Shaping a minibinder against FlgD

FlgD, the basal-body rod modification protein, helps bacteria assemble the flagellar hook. The site considered here combines a largely hydrophobic helical surface with strands and loops bearing many charged side chains.

The target sequence: MSIAGIGTSYGGASSVDSKTSSNGNVENLGMNQFLTLLVAQLEHQDPLNPMNSADFTAQLAQFASVEQLYGMNARLKNIQETLGSQGKQQDLVGLIGKTVKADDNTILVENGKVLSGSYSLKDAANAIVRVYNRAGQEVRTLYNYQSSMGEHRVEWDGRNNAGNRVADGTYTFEVVAVDEKGRNVAADTYVSGEVTGVTYEYGQPYLMIGDRLIRPDDTIVEISKTGTAAN

The starting binder, a helical protein of 81 residues: MRKRIREAIRKAFEALLERLRRRARRQGKRIELLEDLDLDELLSDDDPLGALERIRRAAIAAGLTPRYISREFIEAAKEVA

Here is the predicted structure of the unmutated complex.
Amino acid sequence: MSIAGIGTSYGGASSVDSKTSSNGNVENLGMNQFLTLLVAQLEHQDPLNPMNSADFTAQLAQFASVEQLYGMNARLKNIQETLGSQGKQQDLVGLIGKTVKADDNTILVENGKVLSGSYSLKDAANAIVRVYNRAGQEVRTLYNYQSSMGEHRVEWDGRNNAGNRVADGTYTFEVVAVDEKGRNVAADTYVSGEVTGVTYEYGQPYLMIGDRLIRPDDTIVEISKTGTAAN
Amino acid sequence: MRKRIREAIRKAFEALLERLRRRARRQGKRIELLEDLDLDELLSDDDPLGALERIRRAAIAAGLTPRYISREFIEAAKEVA
């Protein structure tokens, strides 16, 4: 049922998609693909496997499109990593002082101020934003009904569900979006801000956006001049 | 037989968790949520998809986005091969 349930979610690219998407983020093809491939690899390494090769093949049959997508994602990732490795060092200092938008899900609460993030909906949807503390506990649920396609800011006042202010620190958020027909709507999360520096961690350069470290390779989705028309 | 499969799944989930921890560390994120996961407890229900979902949720709460989580899942699958 677990793998079949995942396959049913992919079958939801057809007419049943919207009815089976309530339990999670079906856009996470990497997780489903990992489990499918993990099971396949473990079965291959077990010389006393009671299931024959036909049973193994049948379990993967309904993930045929996932295997195809996995191969395409891996090729795209390799291209992105190659390009990132070759050119990033030379251009990073030039980003200092510019505003970037990065693929990130953090919110900073500092001295009672909330420095929030944003998300982009691929279609109109009802969106739920869940905010988590450092211990991974949900502290706030935000409901944004009838949100249009496109970008939205996370509007969080720094209060938990009981109405009390939360402690200063870094929080994270998750966006779950469902259209009016009950289908999952893809949502990407972002953090935008001025690049304040470049630092070097674990053998790789990182951009500093305030206190956040962002790996610049495939995290930067937009670069713009910081909000002045002229200097 | 089944014992060997459970141990192999545990090793693969250890590899996945270590990749997620490295990613979180590189990005200056909160690694404690990923380090505090107990694989024995996660795998005790014989529900590897449920355990994987708990790992995904912990990674999101730690500050990794779905795109990075998907990348690490794919790379972990390559390493298990």

All structures and outcomes here come from computation, and none has been confirmed by experiment. Substitutions always refer to the binder, and each mutant is made from, and compared with, the best design so far.

What does Y68D do in the binder's last helix?

Result: The mutant is predicted to bind worse. Tyr68 rests against the target's Thr219, while the aspartate version cannot be placed reliably. A negative charge may be unwelcome near the target's Asp103 and Asp218.

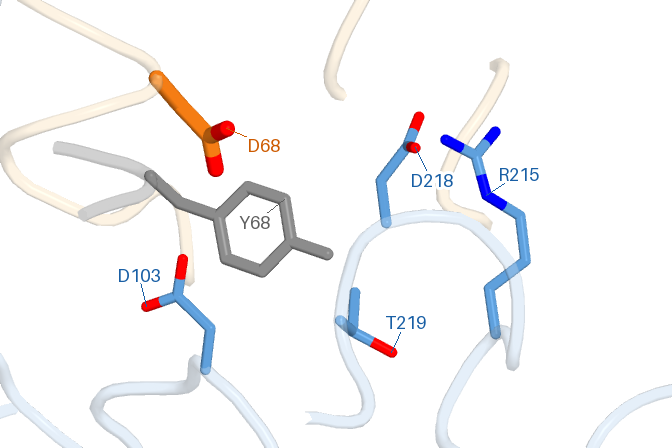
Y68D near the target's Asp103, Asp218 and Thr219, with the old side chain gray, the new one orange and target residues blue. Only one of the repeated predictions is pictured each time, with dashes for its possible hydrogen bonds; only those that persist from model to model count as bonds in the text.

What about I74V, which removes one carbon further along that helix?

Result: The modelled interface improves, and Val74 is carried forward. Ile74 lies against the target's Gly30, whereas valine meets Ala64 in a shifted pose. The smaller side chain may let the helix settle differently, although the binder's Phe13, Leu52 and Tyr68 lose contacts.

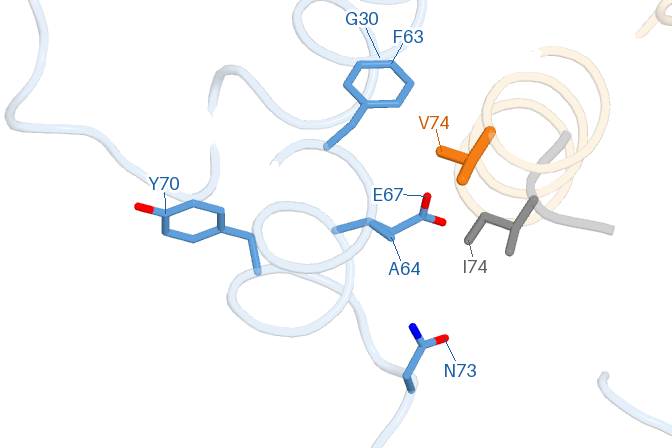
I74V with the target's Gly30, Phe63 and Ala64.

How does Q27Y/E53D/L64D fare, spanning two helices and a loop?

Result: By the model, it is far less likely to bind. The original residues only graze the target, Gln27 at Arg215 and Thr219, Glu53 at Tyr10, and Leu64 at Asn105. The mutant has no dependable placement, and such light contacts do not explain why.

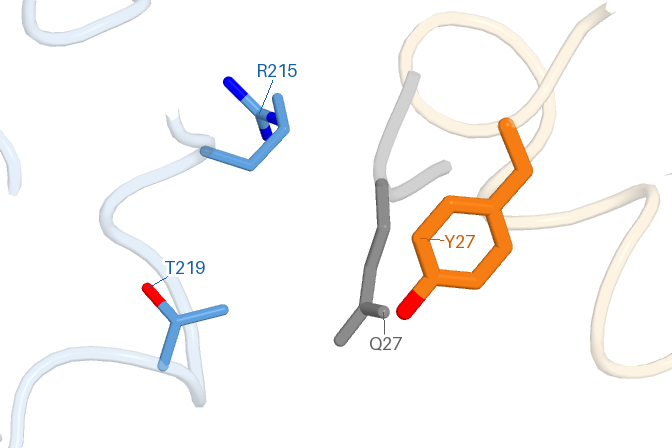
Q27Y, overlaid on the earlier pose, beside the target's Arg215 and Thr219.

And I9M/P48V/G63L, in the first helix, the fourth and a loop?

Result: Predicted binding is much worse, with no convincing arrangement of the complex. Ile9 brushes the target's Leu38 and Leu42, Gly63 brushes Asn105 and Thr172, and Pro48 has no consistent partner. Replacing proline and glycine could disturb the binder's backbone, but no substitution is tested alone.

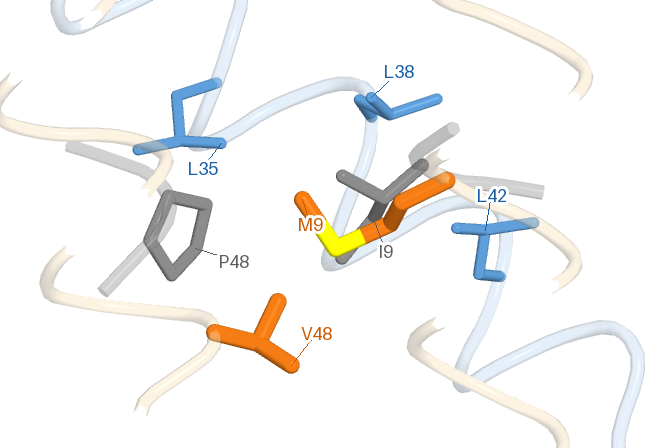
P48V and I9M, overlaid on the earlier pose, near the target's Leu35, Leu38 and Leu42.

What follows from R30N/S70H, in a loop and the last helix?

Result: The mutant is predicted to bind better, and both substitutions stay. Arg30 sits against the target's Arg134, positive beside positive; asparagine keeps the contact and hydrogen-bonds to that residue's backbone. Ser70 hardly reaches the target, while histidine hydrogen-bonds to the backbone of its Gly30. The pose shifts, and the binder's Tyr68 regains Thr219. Relieved repulsion and new bonds could both contribute.

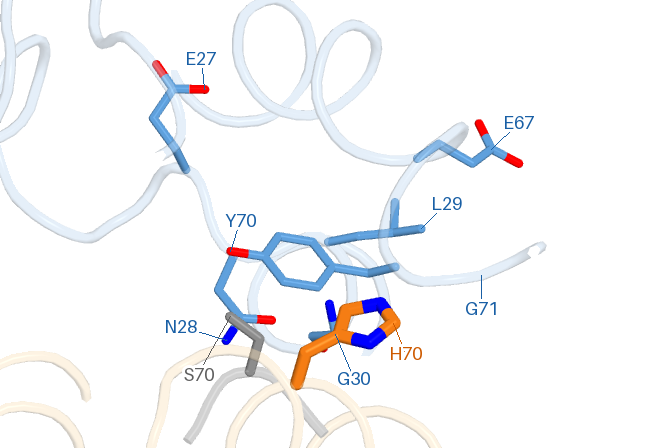
S70H with the target's Gly30, Glu67 and Tyr70.

Where does R23V/R26E/Y68E lead, altering the first and last helices?

Result: The modelled interface deteriorates sharply. Arg23 and Arg26 both form salt bridges with the target's Asp218, and Tyr68 hydrogen-bonds to its Gln80 and the backbone of Asp218 and Thr219. The mutant finds no reliable position. Removing positive charges and adding negative ones probably suits this aspartate-bearing patch poorly.

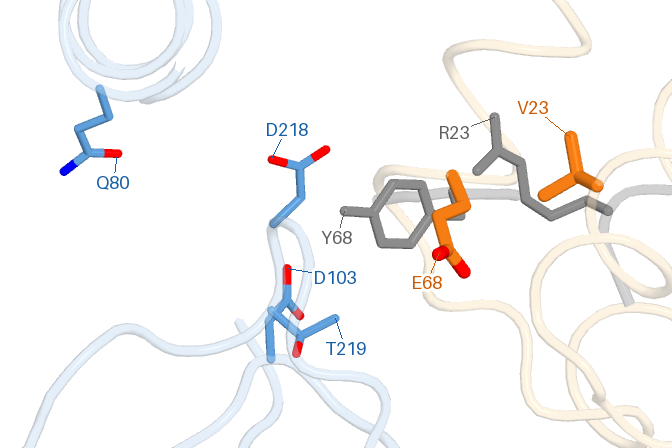
Y68E and R23V with the target's Gln80, Asp103, Asp218 and Thr219.

What happens with R56Y, in the fourth helix?

Result: The model rates the mutant less likely to bind. Arg56 forms a salt bridge with the target's Glu174, while tyrosine finds no lasting partner. The pose moves, and the binder's Tyr68 lets go of Thr219. This lone substitution suggests that the charge pair matters.

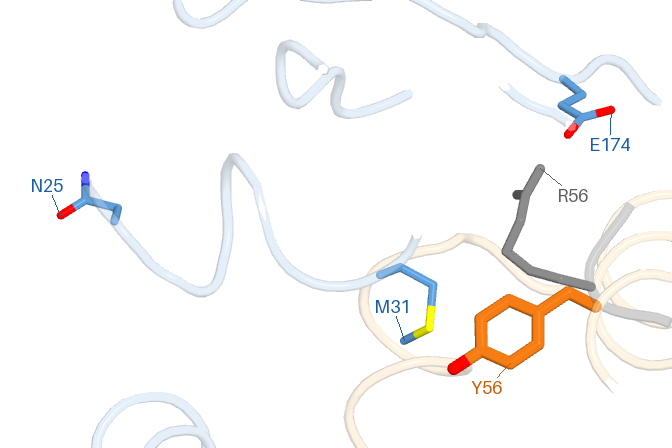
R56Y with the target's Met31 and Glu174.

How about F13W/H70I/A77V, in the first and last helices?

Result: This mutant is predicted to bind far worse. Phe13 and Ala77 both touch the target's Phe34, yet their larger replacements make no steady contact. Ile70 reaches the target's Met31 but lacks histidine's hydrogen bond. As the pose shifts, the binder's Ala61 loses Tyr132 and Thr172. Extra bulk may prevent a close fit, though the three effects cannot be separated.

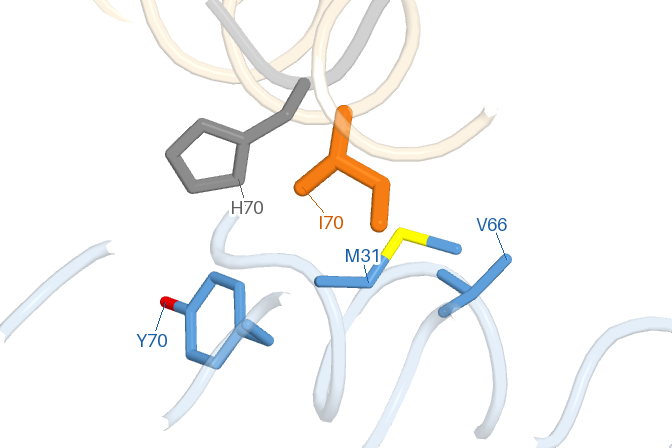
H70I, with the old binder overlaid on the new pose, near the target's Met31, Val66 and Tyr70.

What does L64K do in the loop before the last helix?

Result: Binding becomes much less likely, by the model, and the placement is uncertain. Leu64 only skims the target's Asn105, so contacts offer little explanation. Given the earlier mutant containing L64D, this loop may need leucine to hold its shape and tolerate neither charge.

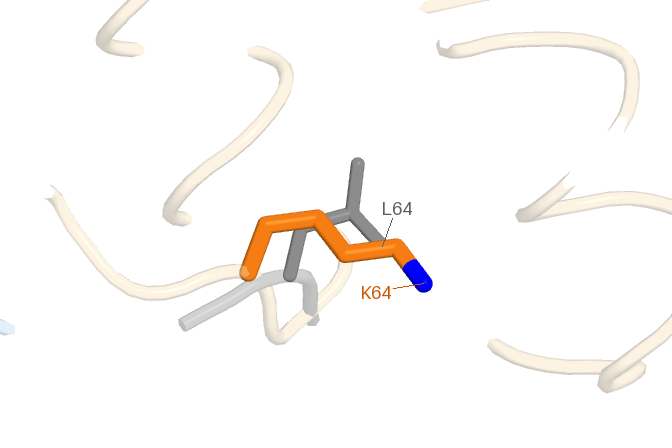
L64K overlaid on the earlier pose, with no target residue close enough to draw.

What comes of L16V/Q27K/Y68Q, again in the first and last helices?

Result: The modelled interface deteriorates. Neither residue at position 16 holds a target contact. In a shifted pose, Lys27 trades glutamine's contact with the target's Thr219 for salt bridges to Asp217 and Asp218. Gln68 bonds to the backbone of the target's Asp103 but gives up tyrosine's wider network. New salt bridges evidently do not guarantee a net gain.

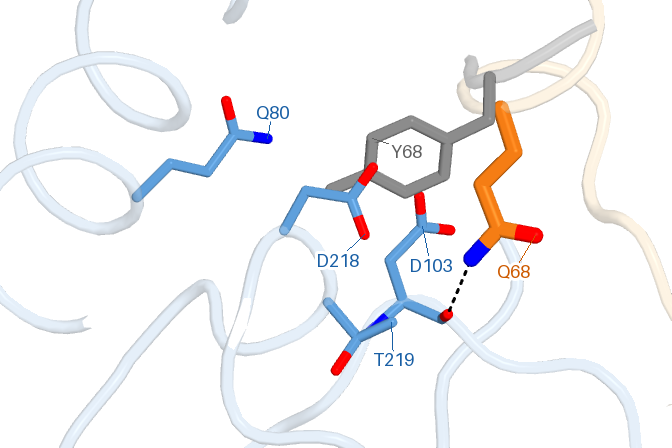
Y68Q with the target's Gln80, Asp103, Asp218 and Thr219.

And L33Q, in the second helix?

Result: The prediction is for much worse binding. Leu33 covers the target's Ala135 and Gly136, and with glutamine the model cannot settle on a complex. These small residues probably present a surface that suits a hydrocarbon side chain better than an amide.

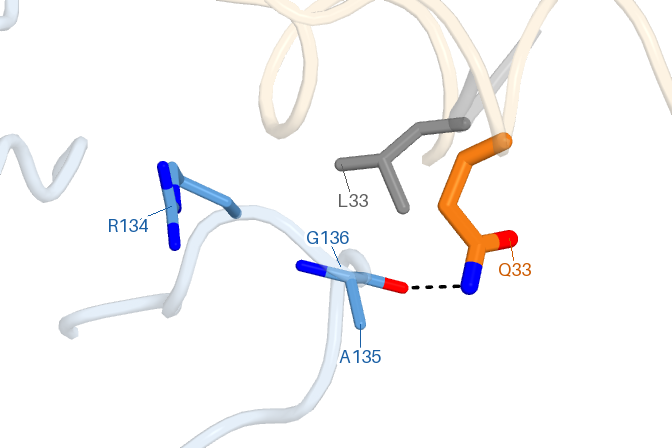
L33Q with the target's Arg134, Ala135 and Gly136.

How does I5T/L49Q/P66S fare, with polar residues entering two helices and the start of a third?

Result: The mutant is more likely to bind, by the model, and becomes the best design so far. Ile5 scarcely meets the target's Leu42; threonine rests against it and hydrogen-bonds to Glu43. Gln49 keeps leucine's contact with the target's Leu35 and adds bonds to Thr36 and the Asn32 backbone. Ser66 grazes the target's Glu174, where proline had no partner. The pose shifts, bringing the binder's Met1 and Arg2 to Val39 and Glu43. Side chains that both pack and hydrogen-bond seem suited to this helical edge, though the credit is shared.

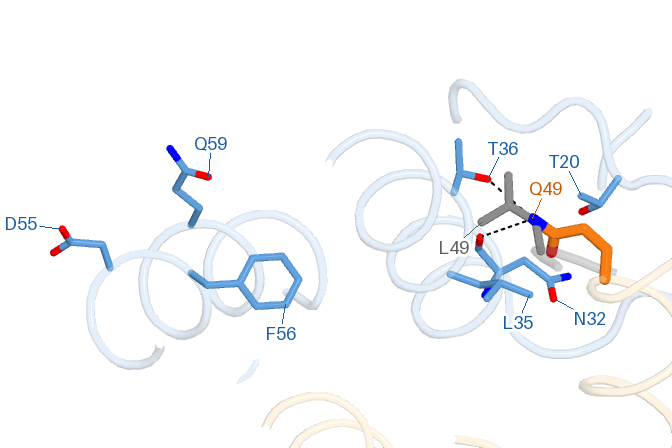
L49Q with the target's Asn32, Leu35 and Thr36.

What about R26K/L52V/R57S, in the first and fourth helices?

Result: It is predicted to bind worse. Lys26 gains a salt bridge to the target's Asp218, where arginine in this pose only brushes Tyr206 and Arg215. However, Val52 gives up leucine's hold on the target's Met31 and Leu35 for Ile6, and Ser57 loses a faint contact with Tyr132. The binder's Met1 and Arg2 also disengage. Lost packing may outweigh the new charge pair.

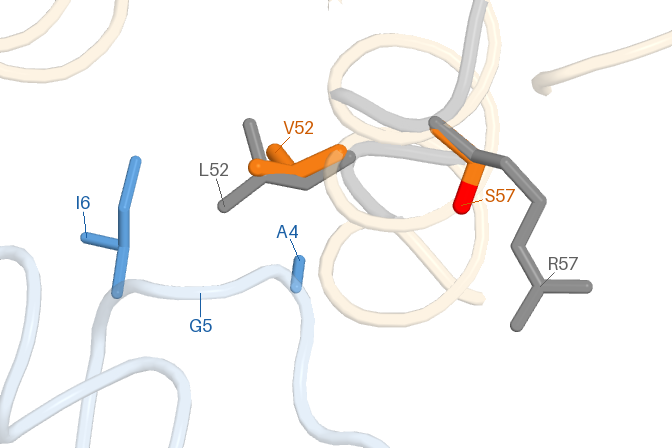
L52V and R57S, with the old binder overlaid on the new pose, near the target's Ala4, Gly5 and Ile6.

Where does E53D/A61G/R67H lead, in the last two helices?

Result: The model makes binding less likely. Asp53 gains a hydrogen bond to the target's Asn32, where glutamate had no partner. But Gly61 loses alanine's packing against the target's Tyr132 and Gly136 and its backbone bond to Thr172, while His67 loses arginine's salt bridge to Asp103 and bond to Tyr190. Either loss could explain the decline.

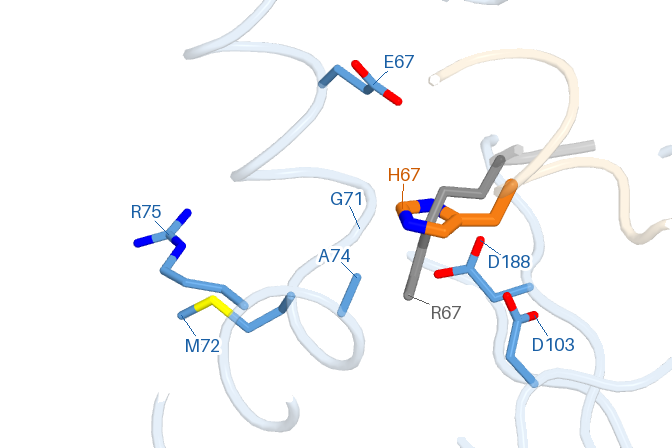
R67H with the target's Met72, Asp103 and Asp188.

What does E53I do by itself in the fourth helix?

Result: The modelled interface gets worse. Glu53 has no steady partner, and isoleucine only just reaches the target's Phe63. In the altered pose, the binder's Phe13 and Leu52 gain Phe34, but its Met1 and Arg2 lose Val39 and Glu43. The cost may therefore be indirect.

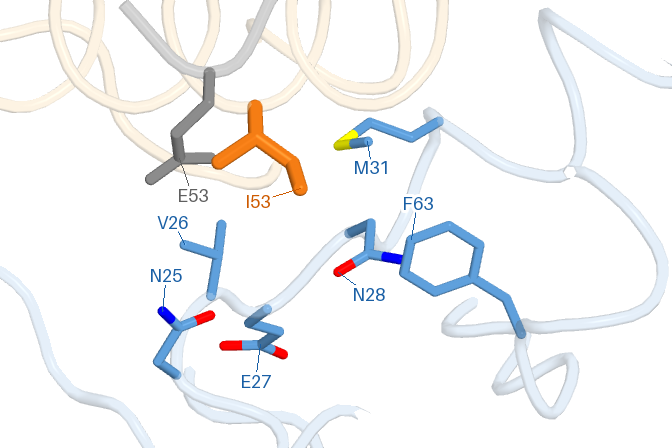
E53I with the target's Met31 and Phe63.

What follows from I9V/G28L/Y68Q, in the first helix, the following loop and the last helix?

Result: The mutant is predicted to bind better and is kept. Val9 surrenders most of isoleucine's contact with the target's Leu38, Val39 and Leu42. Leu28, however, nestles against the target's Glu201, Tyr202 and Tyr206, a patch glycine hardly reaches. Gln68 hydrogen-bonds to the side chain and backbone of the target's Asp103, which tyrosine by now only grazes. Y68Q also appeared in a losing mutant, so its value may depend on its companions and the pose.

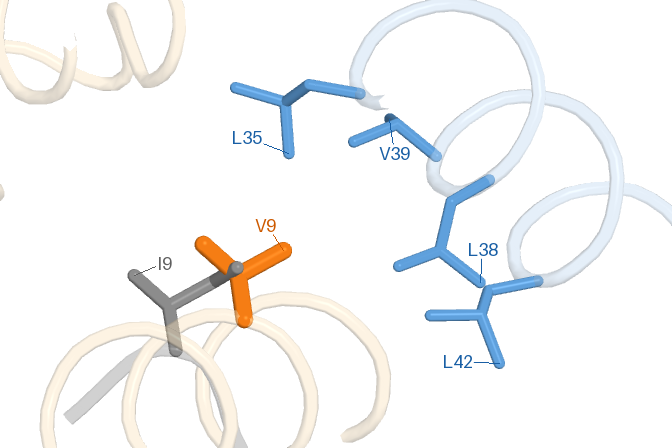
I9V with the target's Leu35, Leu38, Val39 and Leu42.

This mutant is the overall best, predicted to bind far better than the start, with a confidently modelled interface.

Its sequence: MRKRTREAVRKAFEALLERLRRRARRQLKNIELLEDLDLDELLSDDDPQGALERIRRAAIAAGLTSRQIHREFVEAAKEVA

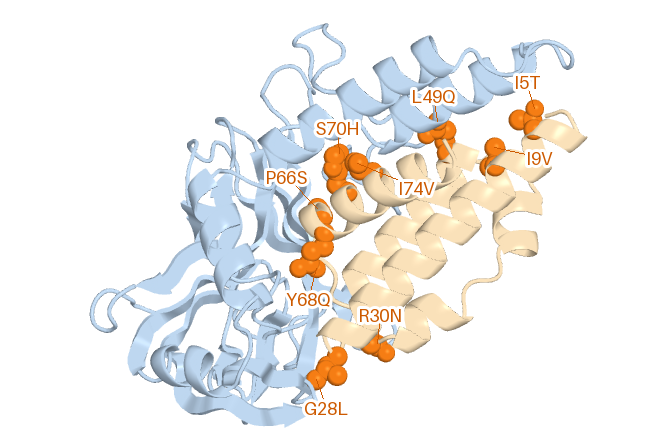
The final complex, with the target pale blue, the binder pale orange and side chains that differ from the start as orange spheres.

What, then, does FlgD want? On its helices, the predictions favor hydrophobic side chains: the binder's Phe13, Leu52, Phe73 and Val74 cover the target's Met31, Phe34, Leu35, Phe63 and Ala64, with valine preferred to isoleucine at 74. At the edge, they favor neutral polar residues, with the binder's Thr5 and Gln49 bonding to Glu43 and Thr36.

On the strands and loops, they favor leucine at binder positions 28 and 33, against the target's Tyr202/Tyr206 and Ala135/Gly136, and alanine at 61 against Tyr132. The target's acids suit binder arginines: Arg56 for Glu174, Arg67 for Asp103, and Arg23 and Arg26 for Asp218. Neutral amides fit binder positions 30 and 68. The clearest changes to avoid, each tested alone, are glutamine at 33, isoleucine at 53, tyrosine at 56, lysine at 64 and aspartate at 68.